# Building a nanobody against a tyrosine-centered site on a peroxiredoxin

A tyrosine is the most distinctive residue of this site on thioredoxin-dependent peroxiredoxin. It offers a binder both an aromatic ring and a hydroxyl group, with nonpolar side chains and exposed backbone around it. The binder is a nanobody, a single antibody domain that makes contact mainly through three loops, CDR1 to CDR3. Nothing here was measured in a laboratory: the structures and the outcomes alike come from a structure prediction model.

Target sequence: MKLSDLRGQKVVLYFYPKDDTPGCTKEACSFRDSFAEFGRRGIKVLGVSLDDERSHRKFADKYKLPFTLLADTDHAVAEAYGVYGEKQFMGKKYMGVSRKTFLIDEQGKIKKVFDKVNVEEHADEVLKAF

Starting nanobody sequence: QVQLQESGGGLVQAGGSLRLSCAASGNISSINTMGWYRQAPGKEREFVAGIVLDRTNYADSVKGRFTISRDNAKNTVYLQMNSLKPEDTAVYYCAAFSLLALRAYWGQGTQVTVSS

Computed backbone of the complex, before any changes:
């Protein structure tokens, strides 16, 4: 991939908590099901979680995900984007990634941030907002 | 290829201030996210502050005391550190993230020592 490949490129950068979990799978599949439309509009889709590359390959193979999943195993990217922090599940506190999506225009500017995501319809939400 | 050069570290008394700088050079057109991280001896690296285009965020431990800012004309990111405490003592690293390369670039680090 050339360093210039994303310049002039619309990008959907979406962060999700963990591979192969119900909400994350619904979200990934919504992008998969609309992938041809993202391609027609020149929009690149990138997913990010703390899972490693092996987990990402398994997740992508299982659900036939055609877009790139980035392994942020040391949480540095999630931290820089402000989506890594304390979370709670069933009374247990832990550090993790919040489900947020960043729409990045051709100039590299953030056009919109989805702080609340409808996982079943998220690809449609993104396409309407671009 | 991106190179990052930190500067501005040093020794300061508690309550004092320092400004760190991180100058980016090379093929920087693909860099849209930069941040500061720190590592004290025997501890894991921790996030300090990040800047994503026009958005900033901070670790809870530095909110209200540290400010990250960017000078696009100089391709430089700053960390203004006020009201410094001994627990801020660490090596401070600048990082830049490239979506094109799917990669992080790290500086060599600059030592900050806060004496009581």
């Amino acid at each position: 991939m050339k360093l210039s490949d994303l310049r002039g490129q619309k990008v959907v950068l979406y962060f999700y908590p963990k591979d192969d979990t119900p909400g994350c799978t619904k979200e990934a599949c919504s992008f998969r099901d609309s992938f041809a439309e993202f391609g027609r509009r020149g929009i690149k889709v990138l997913g990010v979680s703390l899972d490693d590359e092996r987990s990402h390959r398994k997740f992508a193979d299982k659900y036939k995900l055609p877009f790139t999943l980035l392994a942020d195993t040391d949480h540095a990217v999630a931290e820089a984007y402000g989506v890594y922090g304390e979370k709670q599940f069933m009374g247990k506190k832990y550090m993790g990634v919040s489900r947020k999506t960043f729409l990045i225009d051709e100039q590299g500017k953030i056009k919109k941030v989805f702080d609340k995501v409808n996982v079943e319809e998220h690809a449609d939400e993104v396409l309407k907002a671009f | 290829q991106v190179q990052l050069q930190e500067s501005g570290g040093g020794l300061v008394q508690a309550g004092g201030s320092l400004r760190l700088s991180c100058a980016a050079s090379g093929n920087i057109s693909s860099i849209n996210t930069m941040g500061w991280y720190r590592q004290a001896p025997g501890k894991e690296r921790e996030f300090v502050a990040g800047i994503v285009l026009d958005r900033t965020n901070y670790a809870d431990s530095v909110k209200g005391r540290f400010t990250i800012s960017r000078d696009n004309a100089k391709n430089t990111v700053y960390l203004q550190m006020n009201s410094l405490k001994p627990e801020d003592t660490a090596v401070y690293y600048c990082a830049a993230f490239s979506l094109l390369a799917l990669r992080a670039y790290w500086g060599q680090g600059t030592q900050v020592t806060v004496s009581s």

Residues are numbered sequentially along each chain. The tyrosine is the target's Tyr81. In the starting model, binder Thr33 in CDR1 hydrogen-bonded to it and Val52 in CDR2 packed against it. CDR3 leucines covered nonpolar target residues including Leu6, Leu13 and Leu46, while framework Arg45 formed a salt bridge with target Asp74. Each candidate below was compared with the parent, meaning the best design so far.

1. The first candidate carried one CDR2 edit, Asn57 to Ser. It ranked far worse by the score, so the starting design remained the parent. Asn57 had hydrogen-bonded through its side chain to the backbone of target Ala80 and packed on Gly82; Ser57 only grazed Gly82. The binder also shifted, and Tyr37 lost its contacts with target Ala76. Serine is polar too, but probably too short to replace asparagine here.

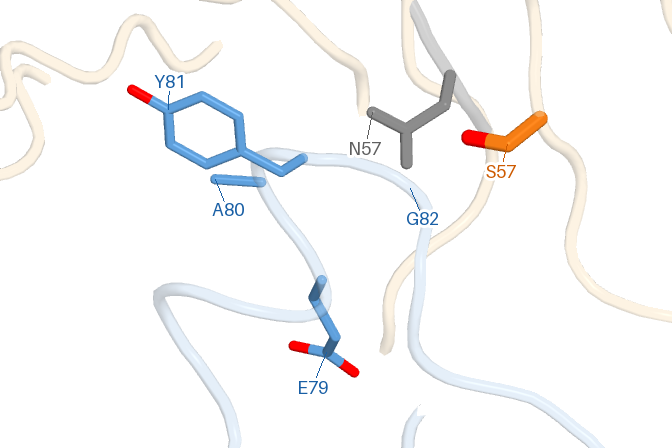
Asn57 to Ser in close-up, with the old side chain in gray, the new one in orange and target residues Glu79, Ala80, Tyr81 and Gly82 in blue. The close-ups each come from a single predicted structure, whose polar contacts are dashed; the text counts only contacts that most of the models share.

2. The next candidate combined Ser30 to Gly and Met34 to Val in CDR1 with Ala104 to Leu in CDR3. It was predicted to stabilize the complex by a large margin, and all three edits were carried forward. Gly30 formed a backbone-to-backbone hydrogen bond with target Asp5, where Ser30 had only brushed Leu3. Val34 touched Leu3 lightly, and Leu104 packed on Val77, which Ala104 had not reached. The larger nonpolar side chain plausibly suits Val77, but the three contributions cannot be separated.

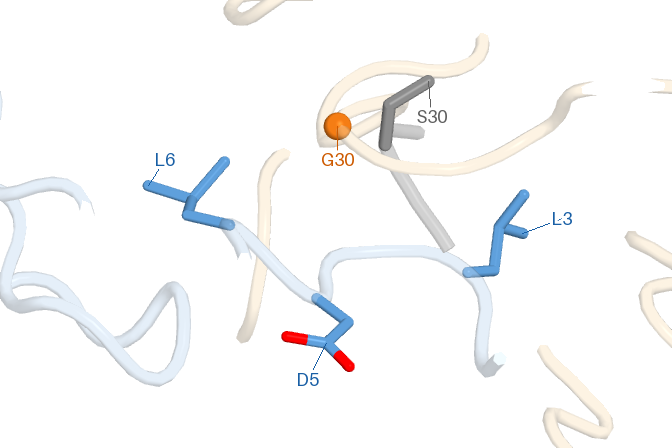
Ser30 to Gly, shown with target residues Leu3, Asp5 and Leu6.

3. Two CDR1 edits, Ile31 to Phe and Asn32 to Arg, were joined by Arg55 to Ser in CDR2. Predicted affinity fell sharply, and the parent stayed. Ile31 had packed on target Leu3 and bonded to Ser4 backbone to backbone; Phe31 held no steady contact. Arg32 packed on Gly108 but lost Asn32's hydrogen bond to Tyr81, and Ser55 lost Arg55's packing on Ile110. The pose moved as well. Arginine's bulk and charge may suit the place beside Tyr81 poorly, though the edits were not tested apart.

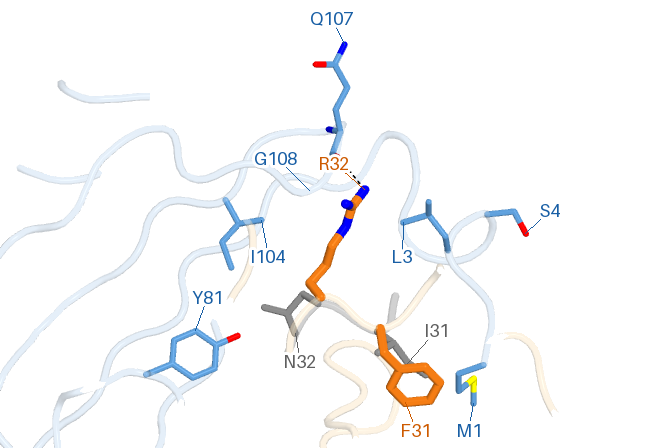
Asn32 to Arg and Ile31 to Phe, with target residues Met1, Leu3, Ser4, Tyr81, Ile104, Gln107 and Gly108.

4. This candidate brought together Val34 to Thr, Asn57 to Ala and Leu100 to Gln, one edit in each CDR. It was far inferior to the parent by the score and was dropped. Ala57 kept only glancing contact where Asn57 had hydrogen-bonded to the backbone of target Glu79 and packed on Gly82. Leu100 had packed on Leu6 and Arg7, but Gln100 merely grazed Leu6. Thr34 lost a contact that was slight to begin with. A likely factor is that alanine's side chain cannot hydrogen-bond.

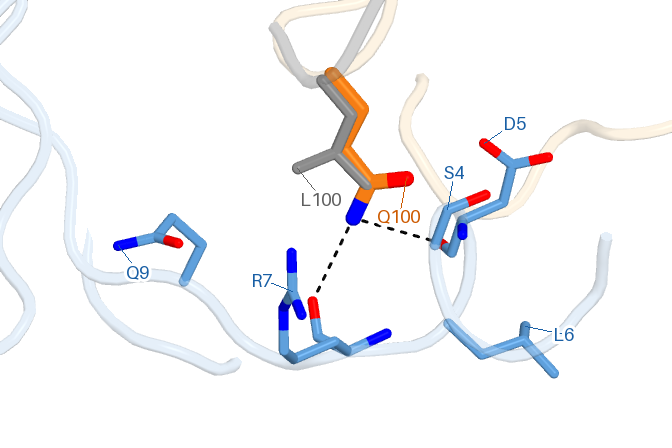
Leu100 to Gln, with target residues Ser4, Asp5, Leu6, Arg7 and Gln9.

5. Gly50 to Asn and Asn57 to Glu in CDR2 were tried with Leu104 to Val in CDR3. The model predicted much weaker binding, leaving the parent in place. Asn50 gained side-chain hydrogen bonds to the backbone of target Glu79 and Ala80. Glu57 still packed on Gly82 but lost the hydrogen bond to Glu79's backbone, and Val104 no longer held Val77. The binder shifted, and several CDR1 contacts disappeared. Valine is smaller than leucine, which may explain the lost packing on Val77, but not necessarily the whole result.

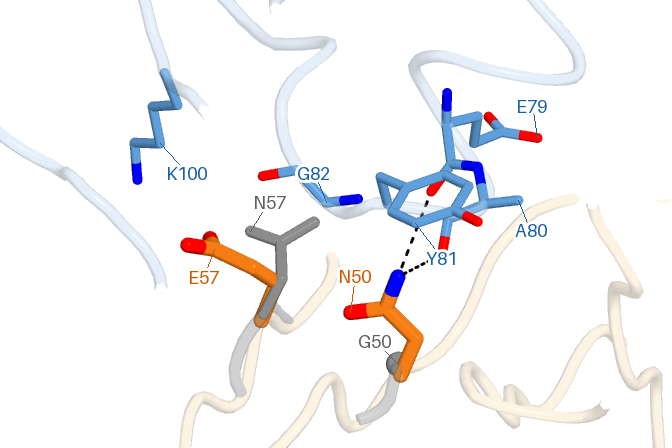
Asn57 to Glu and Gly50 to Asn, the old binder laid onto the new pose, with target residues Glu79, Ala80, Tyr81, Gly82 and Lys100.

6. Here the edits were Thr33 to Phe in CDR1, Asp54 to Met in CDR2 and Leu100 to Glu in CDR3. They were predicted to destabilize the complex strongly, and none was kept. Phe33 packed on target Ala80 instead of packing on and hydrogen-bonding to Tyr81. Glu100 barely met Leu6, and residue 54 had no steady contact before or after. A charged glutamate is probably a poor substitute for leucine against nonpolar Leu6, although the other edits may have contributed.

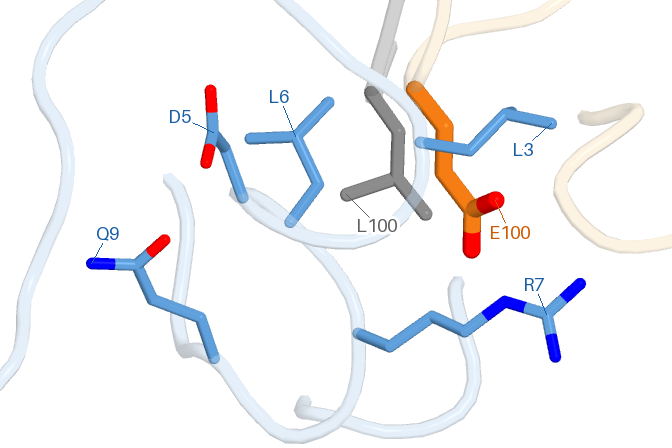
Leu100 to Glu, with target residues Leu3, Asp5, Leu6, Arg7 and Gln9.

7. Thr33 to Lys, Arg55 to Val and Leu100 to Phe made up the next candidate. It ranked far worse, and the parent was retained. In the parent, these positions had engaged target Tyr81, Ile110, and the Leu6 and Arg7 pair, respectively. The model could not place the edited binder reliably, so its new contacts cannot be interpreted and offer no explanation for the drop.

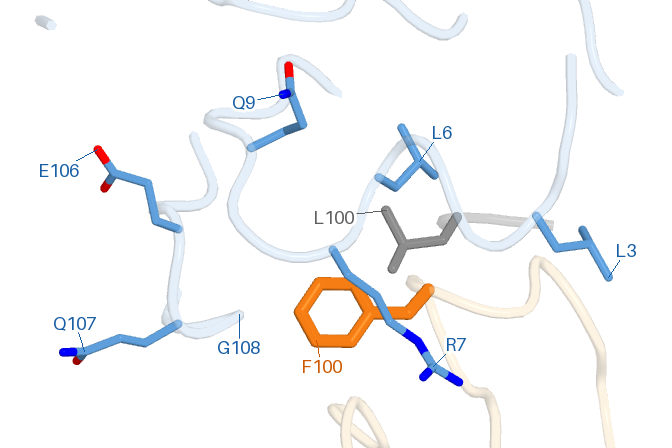
Leu100 to Phe, with target residues Leu3, Leu6, Arg7, Gln9, Glu106, Gln107 and Gly108.

8. Asn57 to His in CDR2 was combined with two CDR3 edits, Leu100 to Gly and Leu104 to Ala. Binding was predicted to weaken greatly, so the parent did not change. His57 kept the packing on target Gly82 but not the hydrogen bond to Glu79's backbone. Gly100 left Leu6 and Arg7 for a faint touch on Lys44, and Ala104 lost Val77. Shrinking two leucines probably removed useful nonpolar surface, but the share due to each edit is unknown.

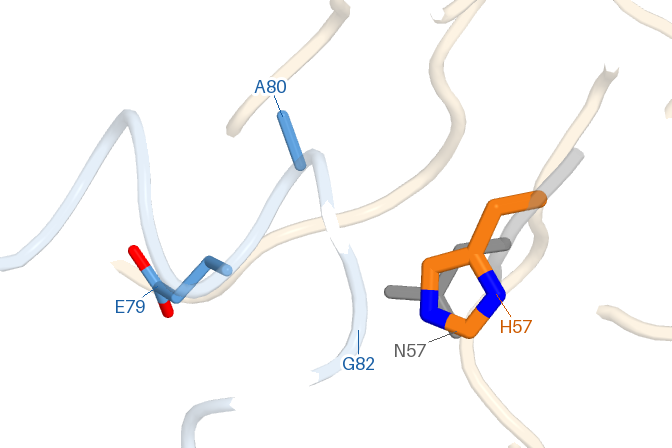
Asn57 to His, with target residues Glu79, Ala80 and Gly82.

9. Ile28 to Thr, at the start of CDR1, was tested alone. Its score was about level with the parent's, and the edit was not adopted at this point. Ile28 had only skimmed target Met1 and Leu3, whereas the backbone of Thr28 hydrogen-bonded to Ser4. Nearby, Gly30 lost its bond with Asp5 and Ile31 its packing on Leu3. These gains and losses may have roughly offset each other.

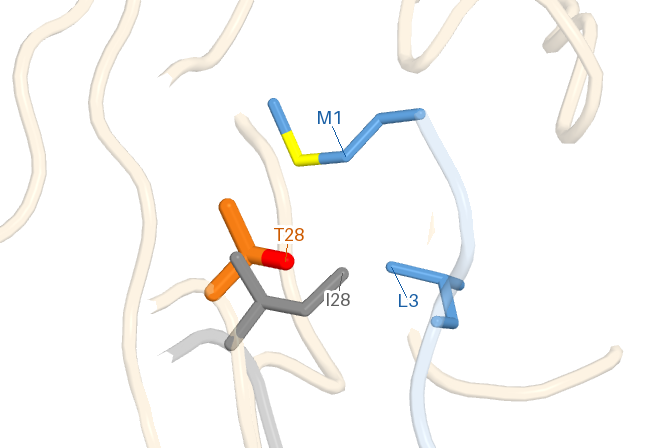
Ile28 to Thr, with target residues Met1 and Leu3.

10. Ser29 to Trp and Thr33 to Leu in CDR1 accompanied Phe97 to Met in CDR3. The candidate was much inferior by the score, and the parent held. Trp29 packed on target Arg7 but lost Ser29's hydrogen bond to it and packing on Met1. Leu33 had no steady contact, and Met97 packed on Val77 and Tyr81 rather than Leu70 and Val77. The pose shifted too. Leucine's greater bulk may fit poorly beside Tyr81, but this trial does not isolate it.

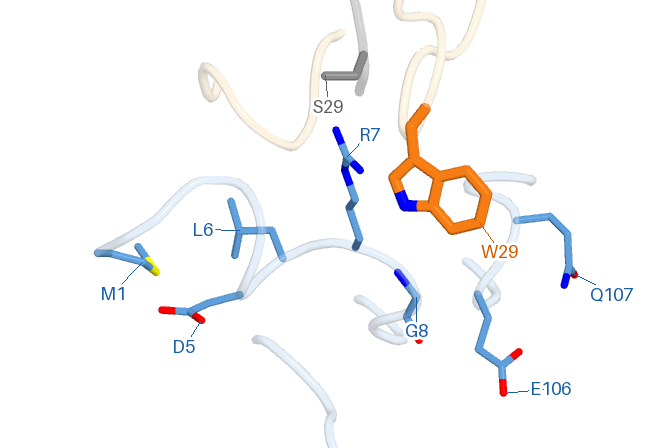
Ser29 to Trp, with target residues Met1, Asp5, Leu6, Arg7, Gly8, Glu106 and Gln107.

11. Ile28 to Leu and Ile31 to Phe were paired with Asp54 to Thr. Predicted affinity dropped by a wide margin, and all three edits were discarded. Phe31 again failed to keep Ile31's packing on target Leu3 and its backbone bond with Ser4. Leu28 lost a marginal contact, while position 54 remained uninvolved. Phenylalanine's larger aromatic ring may not fit where isoleucine does, though position 28 changed at the same time.

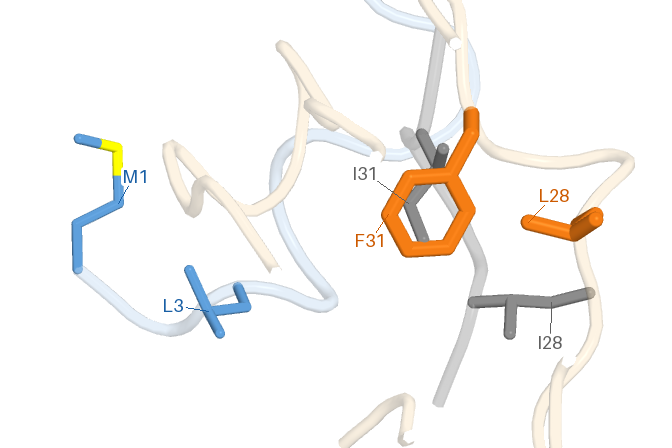
Ile31 to Phe and Ile28 to Leu, with target residues Met1 and Leu3.

12. Ile28 to Ser was another single edit. The prediction was essentially unchanged, and the parent was kept. Ile28's light touch on target Met1 and Leu3 became an equally light one on Lys2. With so little contact on either side of the edit, the small polar side chain probably had little to disrupt.

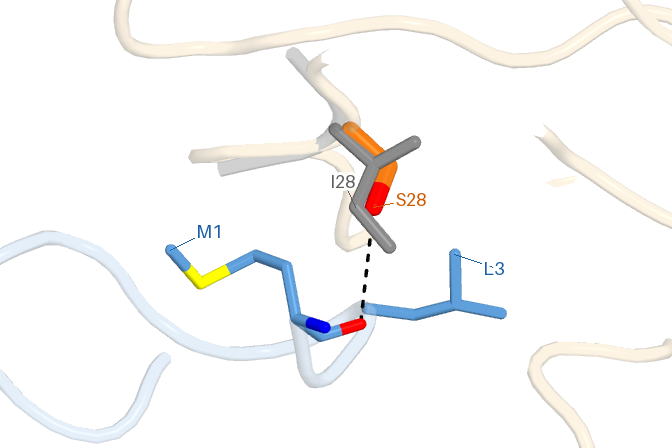
Ile28 to Ser, with target residues Met1 and Leu3.

13. Ile28 to Thr returned, now with Asn32 to His in CDR1 and Leu102 to Ile in CDR3. This candidate ranked better than the parent, and all three edits were carried forward. His32 kept the hydrogen bond to target Tyr81, packed on Tyr81, Ile104 and Gly108, and added hydrogen bonds to the backbone of Leu3 and Gly108. Ile102 added Leu70 to its packing on Leu46 and Thr68. Histidine's aromatic ring plausibly suits Tyr81. Since Thr28 alone had changed little, the gain may lie with the other two edits or with the combination.

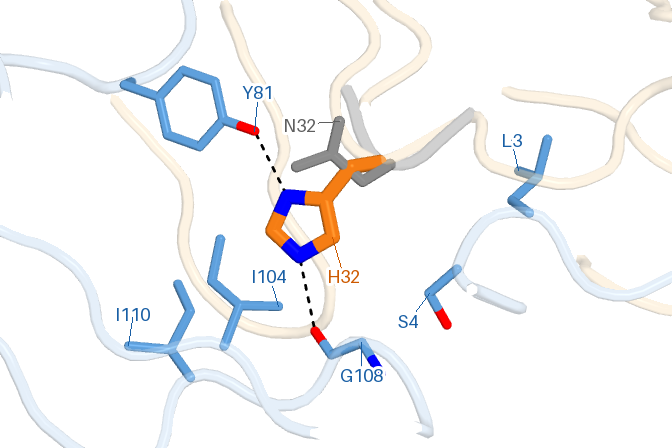
Asn32 to His, with target residues Leu3, Ser4, Tyr81, Ile104, Gly108 and Ile110.

14. Leu53 to Gly removed a whole side chain from CDR2. The candidate scored about the same as the parent, so Leu53 stayed. Leu53 had packed on target Ser4, Gly108 and Lys109; Gly53 only grazed Leu3 and Gly108, and neighboring Val52 lost Ile110. Asn72 gained packing on Met1. The contacts do not clearly explain why so much lost packing cost so little.

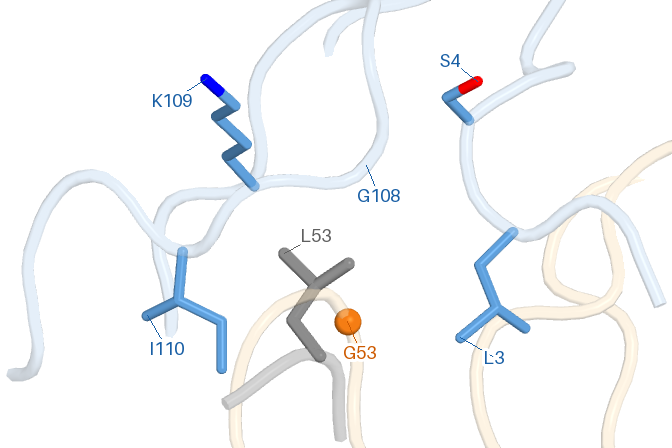
Leu53 to Gly, with target residues Leu3, Ser4, Gly108, Lys109 and Ile110.

15. Thr33 to Ala was tried by itself in CDR1. It was predicted to strengthen binding, and the edit was carried forward. Thr33 had been packing on target Tyr81, without the hydrogen bond seen in earlier parents, and Ala33 packed there too. Phe47, Val52 and Arg55 each lost a contact, so the contact changes do not account for the gain. A small nonpolar side chain may simply be well suited to a place against the tyrosine ring.

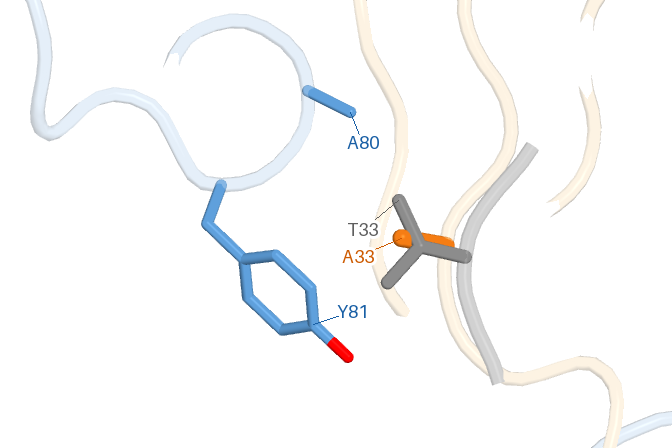
Thr33 to Ala, with target residues Ala80 and Tyr81.

The last candidate was the best overall, and by the score far superior to the starting design. It carries Ile28 to Thr, Ser30 to Gly, Asn32 to His, Thr33 to Ala, Met34 to Val, Leu102 to Ile and Ala104 to Leu.

Final nanobody sequence: QVQLQESGGGLVQAGGSLRLSCAASGNTSGIHAVGWYRQAPGKEREFVAGIVLDRTNYADSVKGRFTISRDNAKNTVYLQMNSLKPEDTAVYYCAAFSLLAIRLYWGQGTQVTVSS

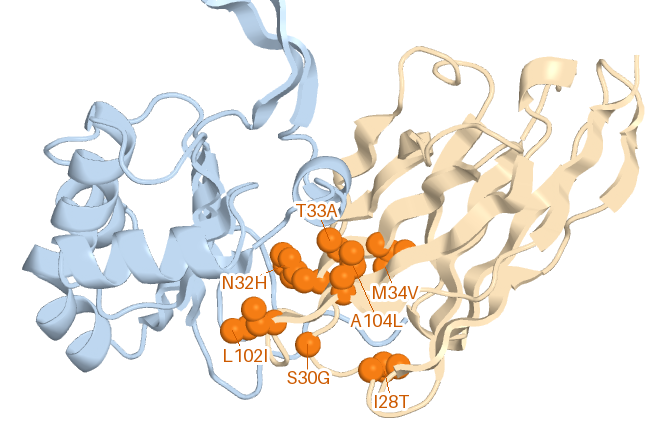
The whole final complex, with the target in pale blue, the binder in pale orange and the side chains that differ from the start as orange spheres.

What does this target want from a binder? Around Tyr81, the predictions favor a compact pairing: histidine at 32, which can both pack and hydrogen-bond, beside small alanine at 33. Phenylalanine, lysine and leucine at 33 all appeared in much worse candidates, though never alone.

At 57, asparagine is the clearest requirement. Its side chain reaches the backbone of target Glu79 or Ala80. Serine alone was much worse, and alanine, glutamate and histidine also fared badly in combinations.

CDR3 should present nonpolar side chains: leucine at 100 for Leu6 and Arg7, isoleucine at 102 for Leu46 and Leu70, and leucine at 104 for Val77. Polar, charged or much smaller replacements at 100 are best avoided, as is phenylalanine, and so is trimming 104. These warnings remain tentative because the edits came in groups.

In CDR1, glycine at 30 and isoleucine at 31 accompany backbone bonding to Asp5 and Ser4, and phenylalanine at 31 looks unfavorable. Position 28 tolerates threonine or serine, and position 53 tolerates glycine, so neither appears to carry the interface. Framework Arg45, paired with Asp74, and Tyr37, which meets Ala76, were never edited; keeping them is prudent, but their importance is untested.